Designing an antibody Fv against a Pseudoalteromonas orphan protein

The target is an orphan protein from Pseudoalteromonas: MNQAVLFNDDVSFDAQLQQLTFSAMANGQLIQCVIELTNFKLANKNEALVYFQLYKFDYEELAEQLIEDEEYDDNGLIVITQEF

The starting Fv, numbered sequentially along each chain: VH: QVQLVQSGAEVKKPGSSVKVSCKASGGNLIDYITGWVRQAPGQGLEWVGSVLVVVDKTNYARKFQGRVTITADKSSNIAYMELTSLRFEDTAVYYCARLTAYEQTEGKKYRVFTFSVWGQGTTVTVSS VL: QSALTQPPSASGSPGQSVTISCTGTYNDSGGYNYISWYQQHAGKVPKLMIFEDSKRPSGVPDRFSGSKSGNTASLTVSGLQAEDEADYYCSSYDSIKRSTVFGGGTKLTVL

The predicted pose of the binder on its target:
Amino acid sequence: MNQAVLFNDDVSFDAQLQQLTFSAMANGQLIQCVIELTNFKLANKNEALVYFQLYKFDYEELAEQLIEDEEYDDNGLIVITQEF
Amino acid sequence: QVQLVQSGAEVKKPGSSVKVSCKASGGNLIDYITGWVRQAPGQGLEWVGSVLVVVDKTNYARKFQGRVTITADKSSNIAYMELTSLRFEDTAVYYCARLTAYEQTEGKKYRVFTFSVWGQGTTVTVSS
Amino acid sequence: QSALTQPPSASGSPGQSVTISCTGTYNDSGGYNYISWYQQHAGKVPKLMIFEDSKRPSGVPDRFSGSKSGNTASLTVSGLQAEDEADYYCSSYDSIKRSTVFGGGTKLTVL
Repeated sequence: MNQAVLFNDDVSFDAQLQQLTFSAMANGQLIQCVIELTNFKLANKNEALVYFQLYKFDYEELAEQLIEDEEYDDNGLIVITQEF
Repeated sequence: QVQLVQSGAEVKKPGSSVKVSCKASGGNLIDYITGWVRQAPGQGLEWVGSVLVVVDKTNYARKFQGRVTITADKSSNIAYMELTSLRFEDTAVYYCARLTAYEQTEGKKYRVFTFSVWGQGTTVTVSS
Repeated sequence: QSALTQPPSASGSPGQSVTISCTGTYNDSGGYNYISWYQQHAGKVPKLMIFEDSKRPSGVPDRFSGSKSGNTASLTVSGLQAEDEADYYCSSYDSIKRSTVFGGGTKLTVL
């Protein structure tokens, strides 16, 4: 039986790594989700946040599916490489 | 309310190029996907391509691959479509359009983008 | 290949219902394609009438309805009015490829 996944509104951007990070709560656990955006070469946090806001629900849907499928990496993270 | 205003009609010779502009007002192009659709006289709508402006990522219909370039100037809020090696069958009205996603309240799925706001169209005529 | 096929024409008398079909709604990747419908009056720009198979944008009358079953989507116009005479296009959007396909269009004539 799947538990509801609730996403926090806490996105951040690491320009050096070209990664967006946001978190979710599932089954009482805080889960970190990382989007790897190396193909875009985003210049700054503002551009990254505009992109994330445009596709926020798509990334949350992917993250929810990965969480439900238990697709954590070796560090317990949900890693998303899909670019929209 | 967003409005898209396109450049004026063009008459071009075969083998030349055309660049159509699309200026947005009432909203910023960086926040949206800008699409290009054409319609030849008496024919249906044909998707040409799009640009995800914030990351300058383009996608072109296979038919136009290699002949079309879609760009956007974030500072002037203008998108462009350039079509090269023009042929008589490229005669059409060229539309720019903003793609809009609608929010769902139940059963989340990937967002579906639709052509919600259209420019007035730019007639391109290719003739000798 | 994701071609969308529509009948080239449809007709009805005022007050009747007309249904326009759009076939080819499956995609090859095994995903689900959402269908939208656009109305275009002669000499005008297209207008979005239906999105996500069956939903209406604000301001579109409820006599316009959309449905989808298997590989076929349908636009039904009930209570047909003279101003419904227009061309109608179905369309599919692939959110992964950011690509769009339009059907060939259906000319709706109000008799």

All structures and effects on binding here are a prediction model's presumably sensible estimates, and none has been measured.

1. Problem: What does heavy-chain A101P/Y102W/K109R do to the starting design? Solution: Predicted affinity rises sharply, making this the current lead. The old residues hardly engage the target. In a shifted pose, Pro101 rests on target Leu54 and Tyr55, while Trp102 lies against target Lys56 and Phe57 and hydrogen-bonds to the backbone of Gln53 and Leu54. Arg109 meets target Phe57 and pairs with Glu60, and heavy-chain Arg111 gains salt bridges to target Asp58 and Glu61. Added packing and charge pairing probably both help, though no swap is isolated.

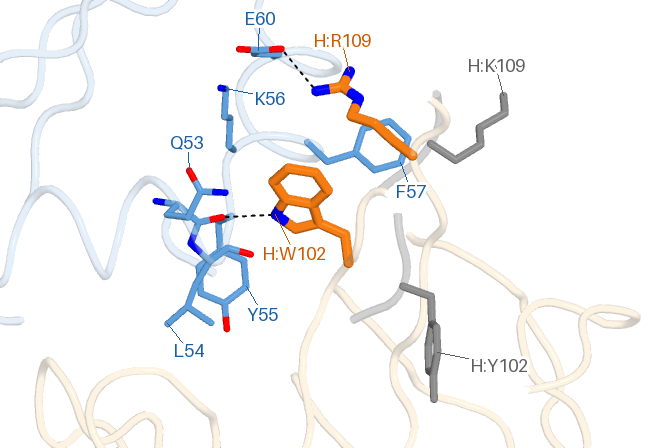
Heavy-chain Y102W/K109R near target Gln53 to Phe57 and Glu60, with the old binder overlaid on the new pose, old side chains gray, new ones orange and target residues blue. Each close-up shows one of several predicted models, with close polar atoms joined by dashes; the text goes by what most predictions agree on, which may be fewer bonds.

2. Problem: How does heavy-chain L52F/Y110F compare with the current lead? Solution: The modelled interaction gets much weaker. Phe52 keeps leucine's contacts with target Tyr51 and Tyr55 and adds Leu54, while position 110 loses a faint touch on target Phe57. Heavy-chain Trp102 also loses its hydrogen bond to target Leu54, so the larger ring at 52 may disturb the surrounding fit. Both swaps are dropped.

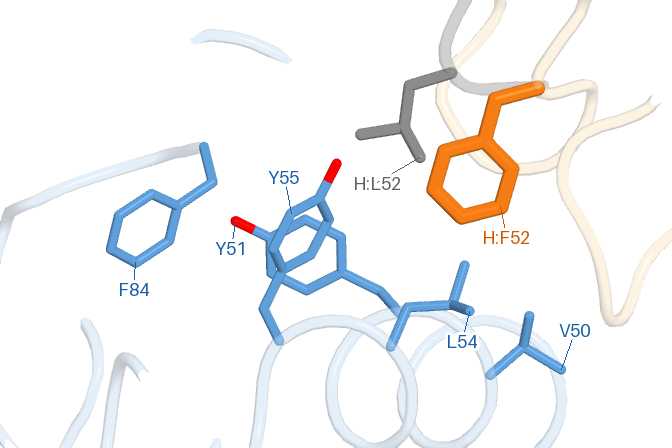
Heavy-chain L52F beside target Tyr51, Leu54 and Tyr55.

3. Problem: What follows from heavy-chain Y32F/F113Y? Solution: The pair is predicted to boost binding and joins the current lead. Position 32 only grazes target Leu54 either way. Phe113 scarcely reaches target Asp58, whereas Tyr113 sits against it and forms a hydrogen bond. A hydroxyl suits a carboxylate, which is a plausible explanation, although the swaps are not tested separately.

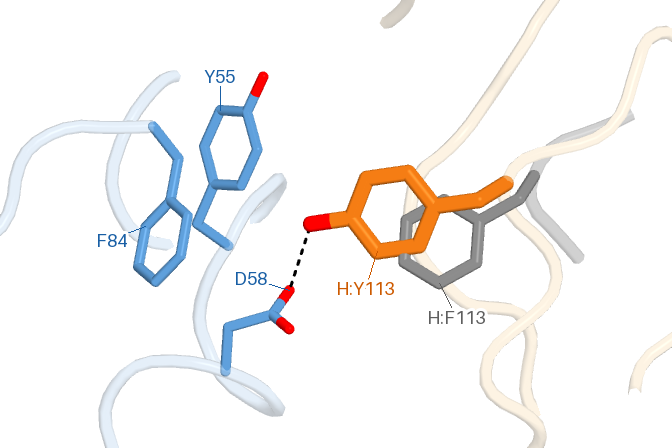
Heavy-chain F113Y with target Tyr55, Asp58 and Phe84.

4. Problem: What happens with heavy-chain R109Y and light-chain R98W? Solution: Predicted affinity falls steeply, and the current lead stays. Tyr109 gives up arginine's contact with target Phe57 and its salt bridge to Glu60. Trp98 still lies against target Phe84 but loses the hydrogen bond to its backbone. These rings seem unable to reproduce arginine's polar contacts.

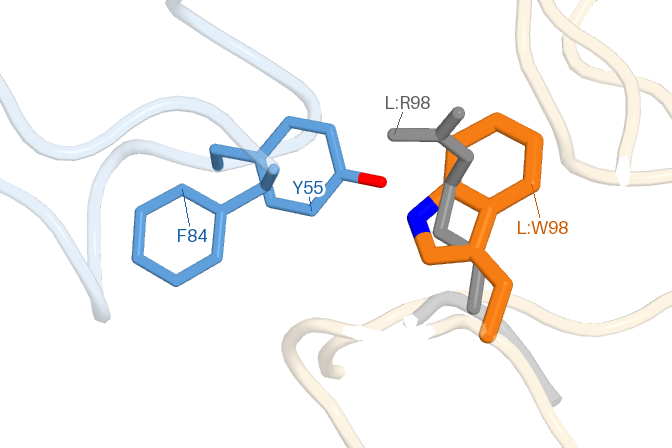
Light-chain R98W near target Tyr55 and Phe84.

5. Problem: How does heavy-chain Y110F/Y113R fare? Solution: The predicted effect is strongly negative, so neither swap is kept. Arg113 replaces tyrosine's hydrogen bond and packing at target Asp58 with a salt bridge, and Phe110 loses the slight contact with target Phe57. Charge pairing may not make up for the ring's fit, or the hydroxyl at 110 may matter more than its contacts suggest.

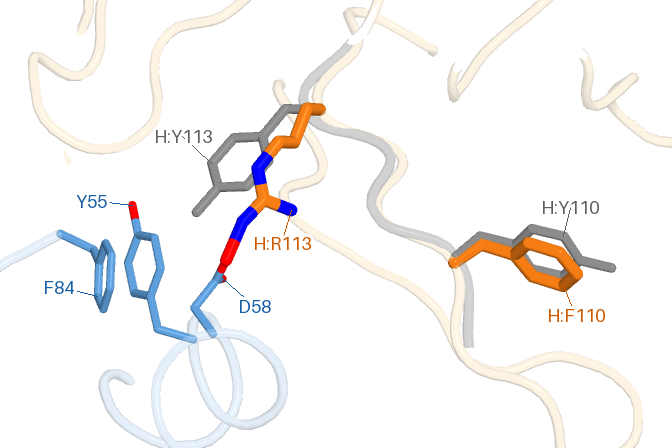
Heavy-chain Y110F/Y113R with target Tyr55, Asp58 and Phe84.

6. Problem: What is the effect of heavy-chain I33S/Y113F? Solution: It is predicted to diminish binding greatly and is set aside. In the current lead, Ile33 brushes target Tyr55 and Tyr113 hydrogen-bonds to target Asp58. Phenylalanine lacks the hydroxyl for that bond, but the variant cannot be placed reliably on the target, so its contacts offer no explanation.

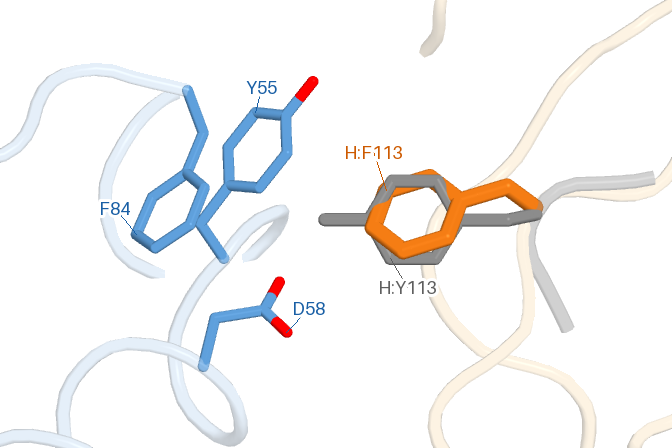
Heavy-chain Y113F alongside target Tyr55, Asp58 and Phe84.

7. Problem: Where does heavy-chain L52T/T105L take the design? Solution: Predicted affinity stays about level, and the current lead is retained. Thr52 gives up leucine's packing against target Tyr51 but stays on Tyr55 and hydrogen-bonds to it. Heavy-chain Val55 picks up target Tyr51, so gains and losses may cancel. Position 105 has no lasting contact in either form.

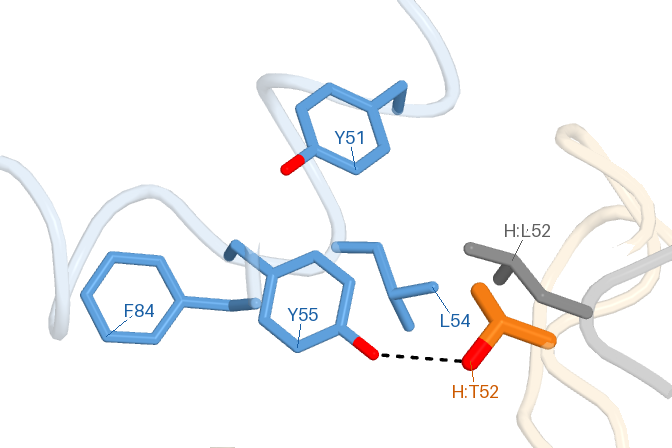
Heavy-chain L52T beside target Tyr51, Leu54 and Tyr55.

8. Problem: What comes of heavy-chain R109W/R111L? Solution: The modelled interaction gets far weaker, so both arginines stay. They lie against target Phe57, with Arg109 bridging to target Glu60 and Arg111 to target Asp58 and Glu61. Neither replacement holds a steady contact, presumably because this acidic patch needs long, positively charged partners.

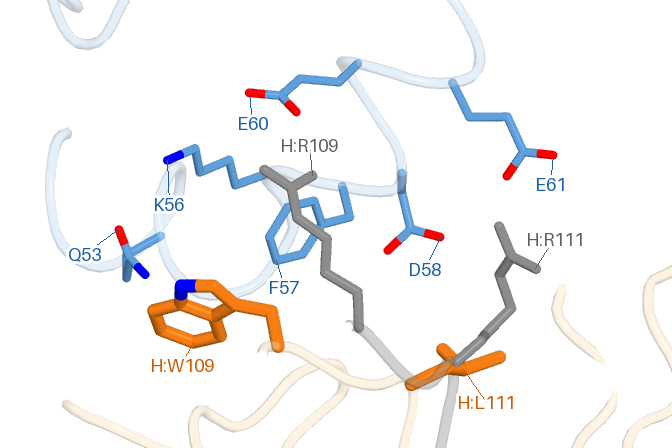
Heavy-chain R109W/R111L near target Phe57, Asp58, Glu60 and Glu61.

9. Problem: What do heavy-chain V54M and light-chain R98N do together? Solution: Predicted affinity falls a long way, and the pair is discarded. Met54 meets target Glu47, Val50 and Tyr51 just as valine does. The shorter Asn98 only skims target Phe84 and loses the backbone hydrogen bond. That loss may contribute, along with heavy-chain Val55 leaving target Leu42 and heavy-chain Arg109 leaving target Phe57.

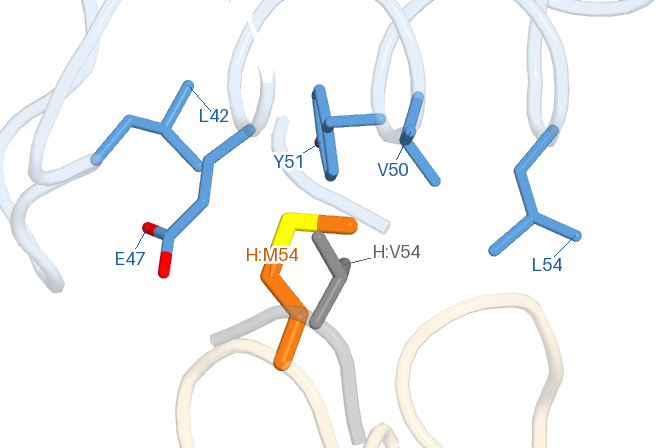
Heavy-chain V54M among target Glu47, Val50 and Tyr51.

10. Problem: How about heavy-chain Y110I with light-chain R98I? Solution: The predicted effect is negative, and the current lead stands. Ile110 loses a marginal contact with target Phe57. Ile98 merely brushes target Tyr55 and Phe84, and its side chain cannot donate arginine's hydrogen bond. Heavy-chain Trp102 and Arg111 also lose packing on target Lys56 and Phe57 respectively, which may add to the cost.

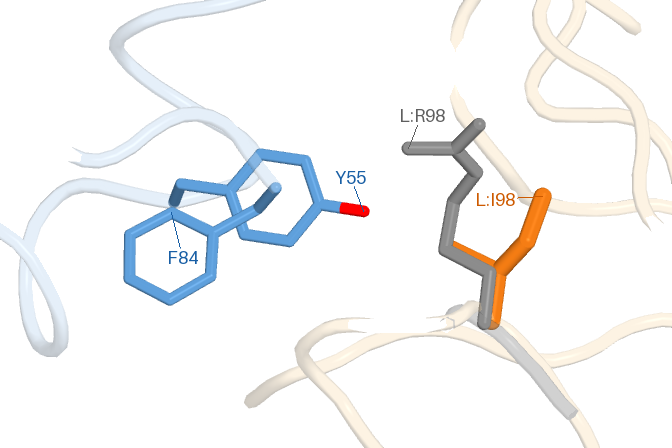
Light-chain R98I near target Tyr55 and Phe84.

11. Problem: What results from heavy-chain I30F/V55Y? Solution: These swaps are predicted to diminish binding sharply and are not kept. Ile30 only grazes target Val50 and Leu54, while Phe30 settles against target Glu47 and Val50. The new heavy-chain Tyr55 keeps valine's contacts with target Phe40 and Leu42 and adds Tyr51. These added contacts do not explain the result.

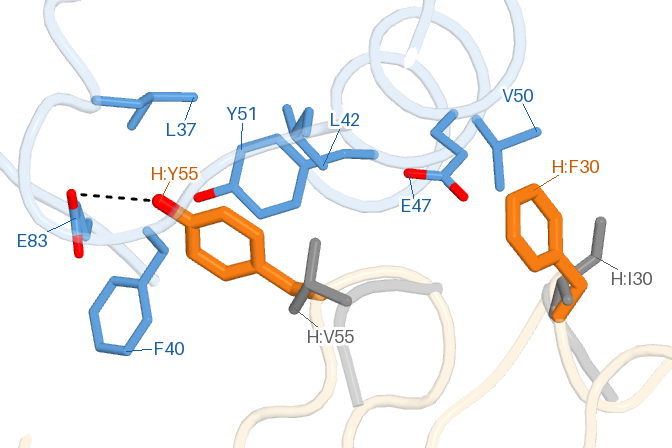
Heavy-chain I30F/V55Y with target Phe40, Leu42, Glu47, Val50 and Tyr51.

12. Problem: How does the design respond to heavy-chain D31V and light-chain R98V? Solution: Its modelled interaction becomes much weaker, leaving the current lead in place. Position 31 stays at the fringe of target Val50 and Leu54. Val98 loses both the packing and the hydrogen bond at target Phe84. Heavy-chain Lys57 takes up similar contacts, apparently without compensating.

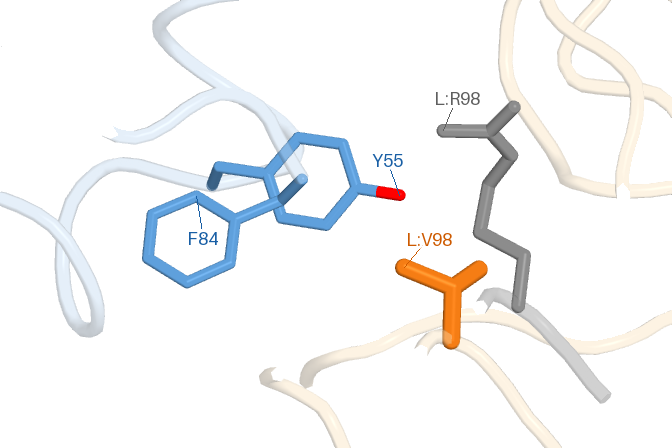
Light-chain R98V beside target Tyr55 and Phe84.

13. Problem: What does heavy-chain L52F/V55A bring? Solution: Predicted affinity falls heavily, and both swaps are dropped. Phe52 again adds target Leu54 to Tyr51 and Tyr55, while heavy-chain Val54 comes off target Tyr51. Ala55 retains target Phe40 but no longer reaches Leu42. Extra bulk at one position and too little at the other may spoil this hydrophobic fit.

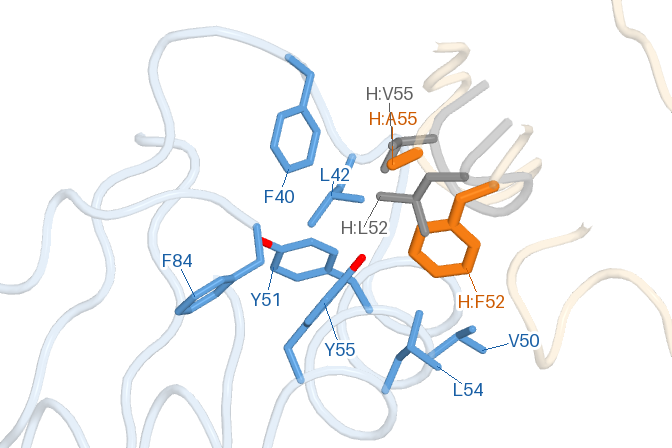
Heavy-chain L52F/V55A with target Phe40, Leu42, Tyr51, Leu54 and Tyr55.

14. Problem: How does heavy-chain I33T/Y110R perform? Solution: The predicted effect is strongly negative, so the current lead is unchanged. Thr33, like isoleucine, only brushes target Tyr55, and Arg110 loses tyrosine's faint contact with target Phe57. Such small changes do not account for the outcome. One or both original residues might support the shape of the binding loops.

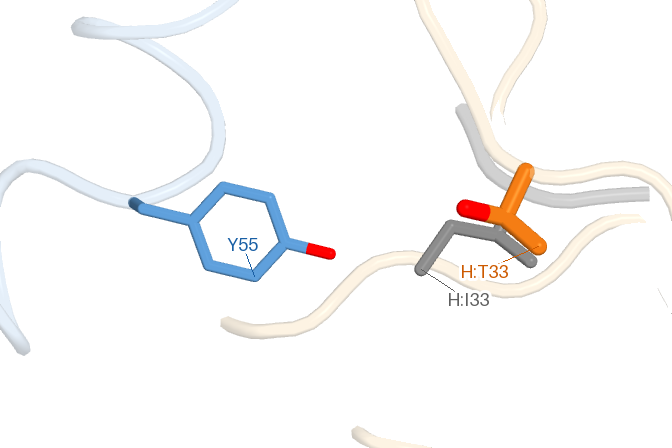
Heavy-chain I33T next to target Tyr55.

15. Problem: What happens with heavy-chain V54H/R109H? Solution: The pair is predicted to diminish binding severely and is left behind. Val54 normally nestles among target Glu47, Val50 and Tyr51, while Arg109 engages target Phe57 and Glu60. No trustworthy pose emerges for the variant, though a shorter, mostly neutral histidine would probably pair less well with that glutamate.

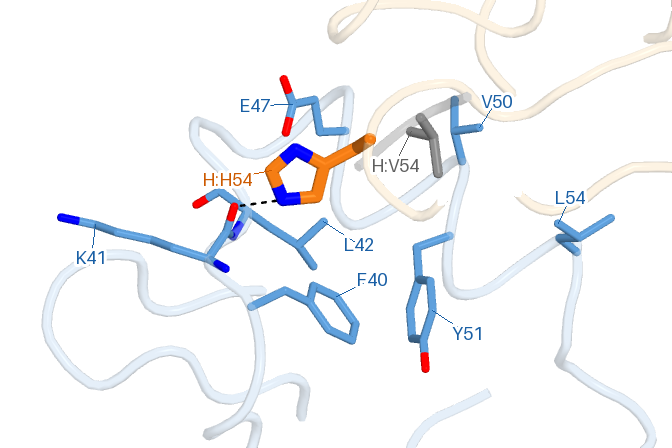
Heavy-chain V54H among target Leu42, Glu47, Val50 and Tyr51.

16. Problem: What follows from heavy-chain K57D and light-chain S95K? Solution: The modelled interaction gets stronger, and this becomes the current lead. Asp57 gives up only a glancing contact with target Asn39. Where Ser95 hardly reaches target Phe84, Lys95 lies along it and forms a salt bridge with target Asp58. Lysine's hydrocarbon stem and charged tip plausibly suit this site, but either swap could contribute.

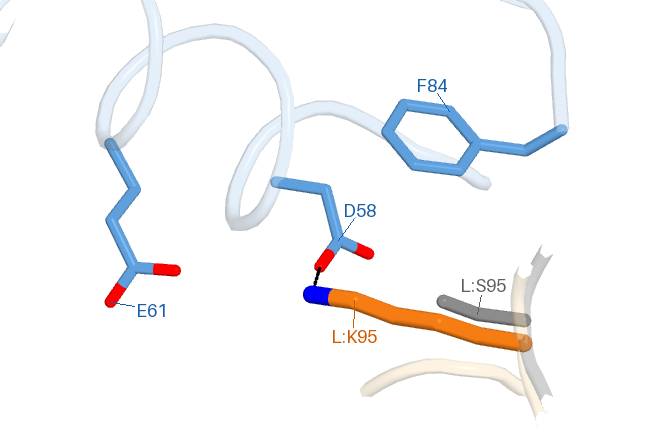
Light-chain S95K near target Asp58, Glu61 and Phe84.

17. Problem: How does heavy-chain L52F/R109T compare? Solution: Predicted affinity falls sharply, and the current lead holds. Phe52 once more adds target Leu54 as heavy-chain Val54 loses target Tyr51. Thr109 keeps contact with target Phe57 but lacks the salt bridge to Glu60. Crowding at 52, lost charge at 109 or both may be responsible.

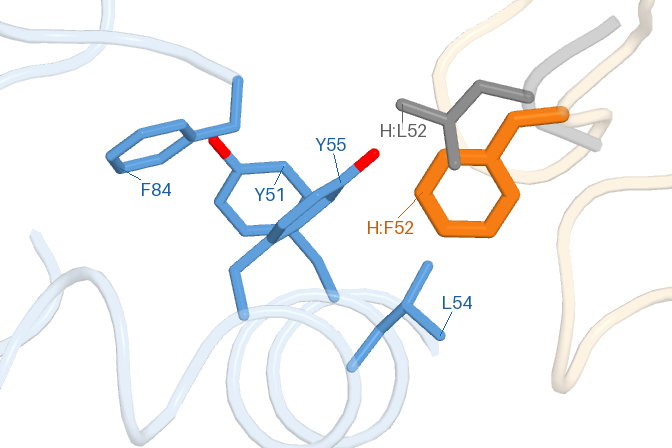
Heavy-chain L52F with target Tyr51, Leu54, Tyr55 and Phe84.

18. Problem: What do heavy-chain L52V/P101Y and light-chain R98Y produce? Solution: The predicted effect is strongly negative, and none is kept. Val52 loses leucine's packing on target Tyr51 and Tyr55, and Tyr101 retains target Tyr55 but not Leu54. Tyr98 only grazes target Glu83 and Phe84, without arginine's backbone bond. Heavy-chain Tyr113 also loses its hydrogen bond to target Asp58, suggesting a broadly loosened fit.

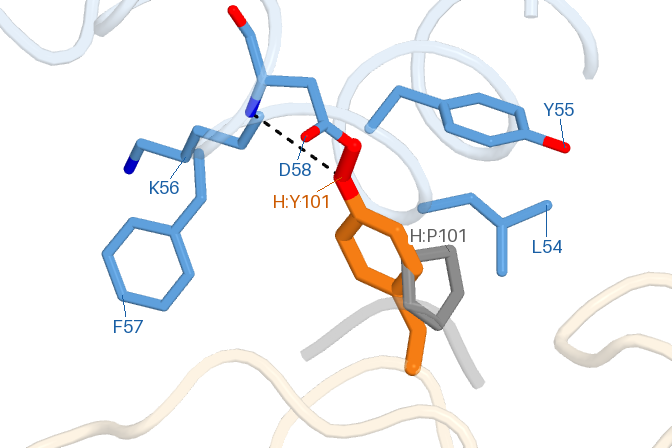
Heavy-chain P101Y beside target Leu54 to Asp58.

The best design comes from step 16 and has a confidently modelled interface, with predicted affinity far above the start. It carries heavy-chain Y32F/K57D/A101P/Y102W/K109R/F113Y and light-chain S95K.

Its sequence: VH: QVQLVQSGAEVKKPGSSVKVSCKASGGNLIDFITGWVRQAPGQGLEWVGSVLVVVDDTNYARKFQGRVTITADKSSNIAYMELTSLRFEDTAVYYCARLTPWEQTEGKRYRVYTFSVWGQGTTVTVSS VL: QSALTQPPSASGSPGQSVTISCTGTYNDSGGYNYISWYQQHAGKVPKLMIFEDSKRPSGVPDRFSGSKSGNTASLTVSGLQAEDEADYYCSSYDKIKRSTVFGGGTKLTVL

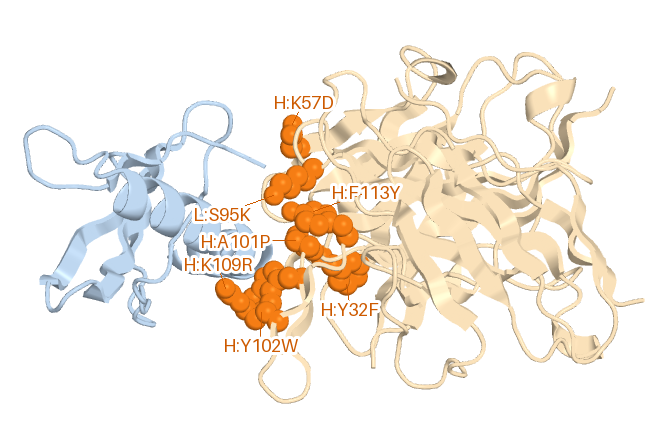
The whole final complex, with the target pale blue, the binder pale orange and side chains that differ from the start as orange spheres.

The predictions favor long, positively charged side chains at the target's acidic residues: heavy-chain Arg109 for Glu60, heavy-chain Arg111 for Asp58 and Glu61, and light-chain Lys95 for Asp58. Heavy-chain Tyr113 adds a hydrogen bond to target Asp58, and heavy-chain Lys74, never varied, pairs with target Glu47. At target Phe84, light-chain Lys95 and Ile96 supply packing while light-chain Arg98 bonds to the backbone.

On the hydrophobic surface, the predictions mostly favor compact side chains. Heavy-chain Leu52, Val54, Val55 and Pro101 together cover target Phe40, Leu42, Val50, Tyr51, Leu54 and Tyr55, and threonine appears tolerated at heavy-chain 52. A large ring has a place at heavy-chain Trp102, against target Phe57.

They disfavor replacing the three interface arginines, adding bulk at heavy-chain 52, 54 or 55, and treating lightly contacting heavy-chain Ile33 and Tyr110 as free to change. Each of these cautions rests on combined swaps, so the cost at any single position remains an inference.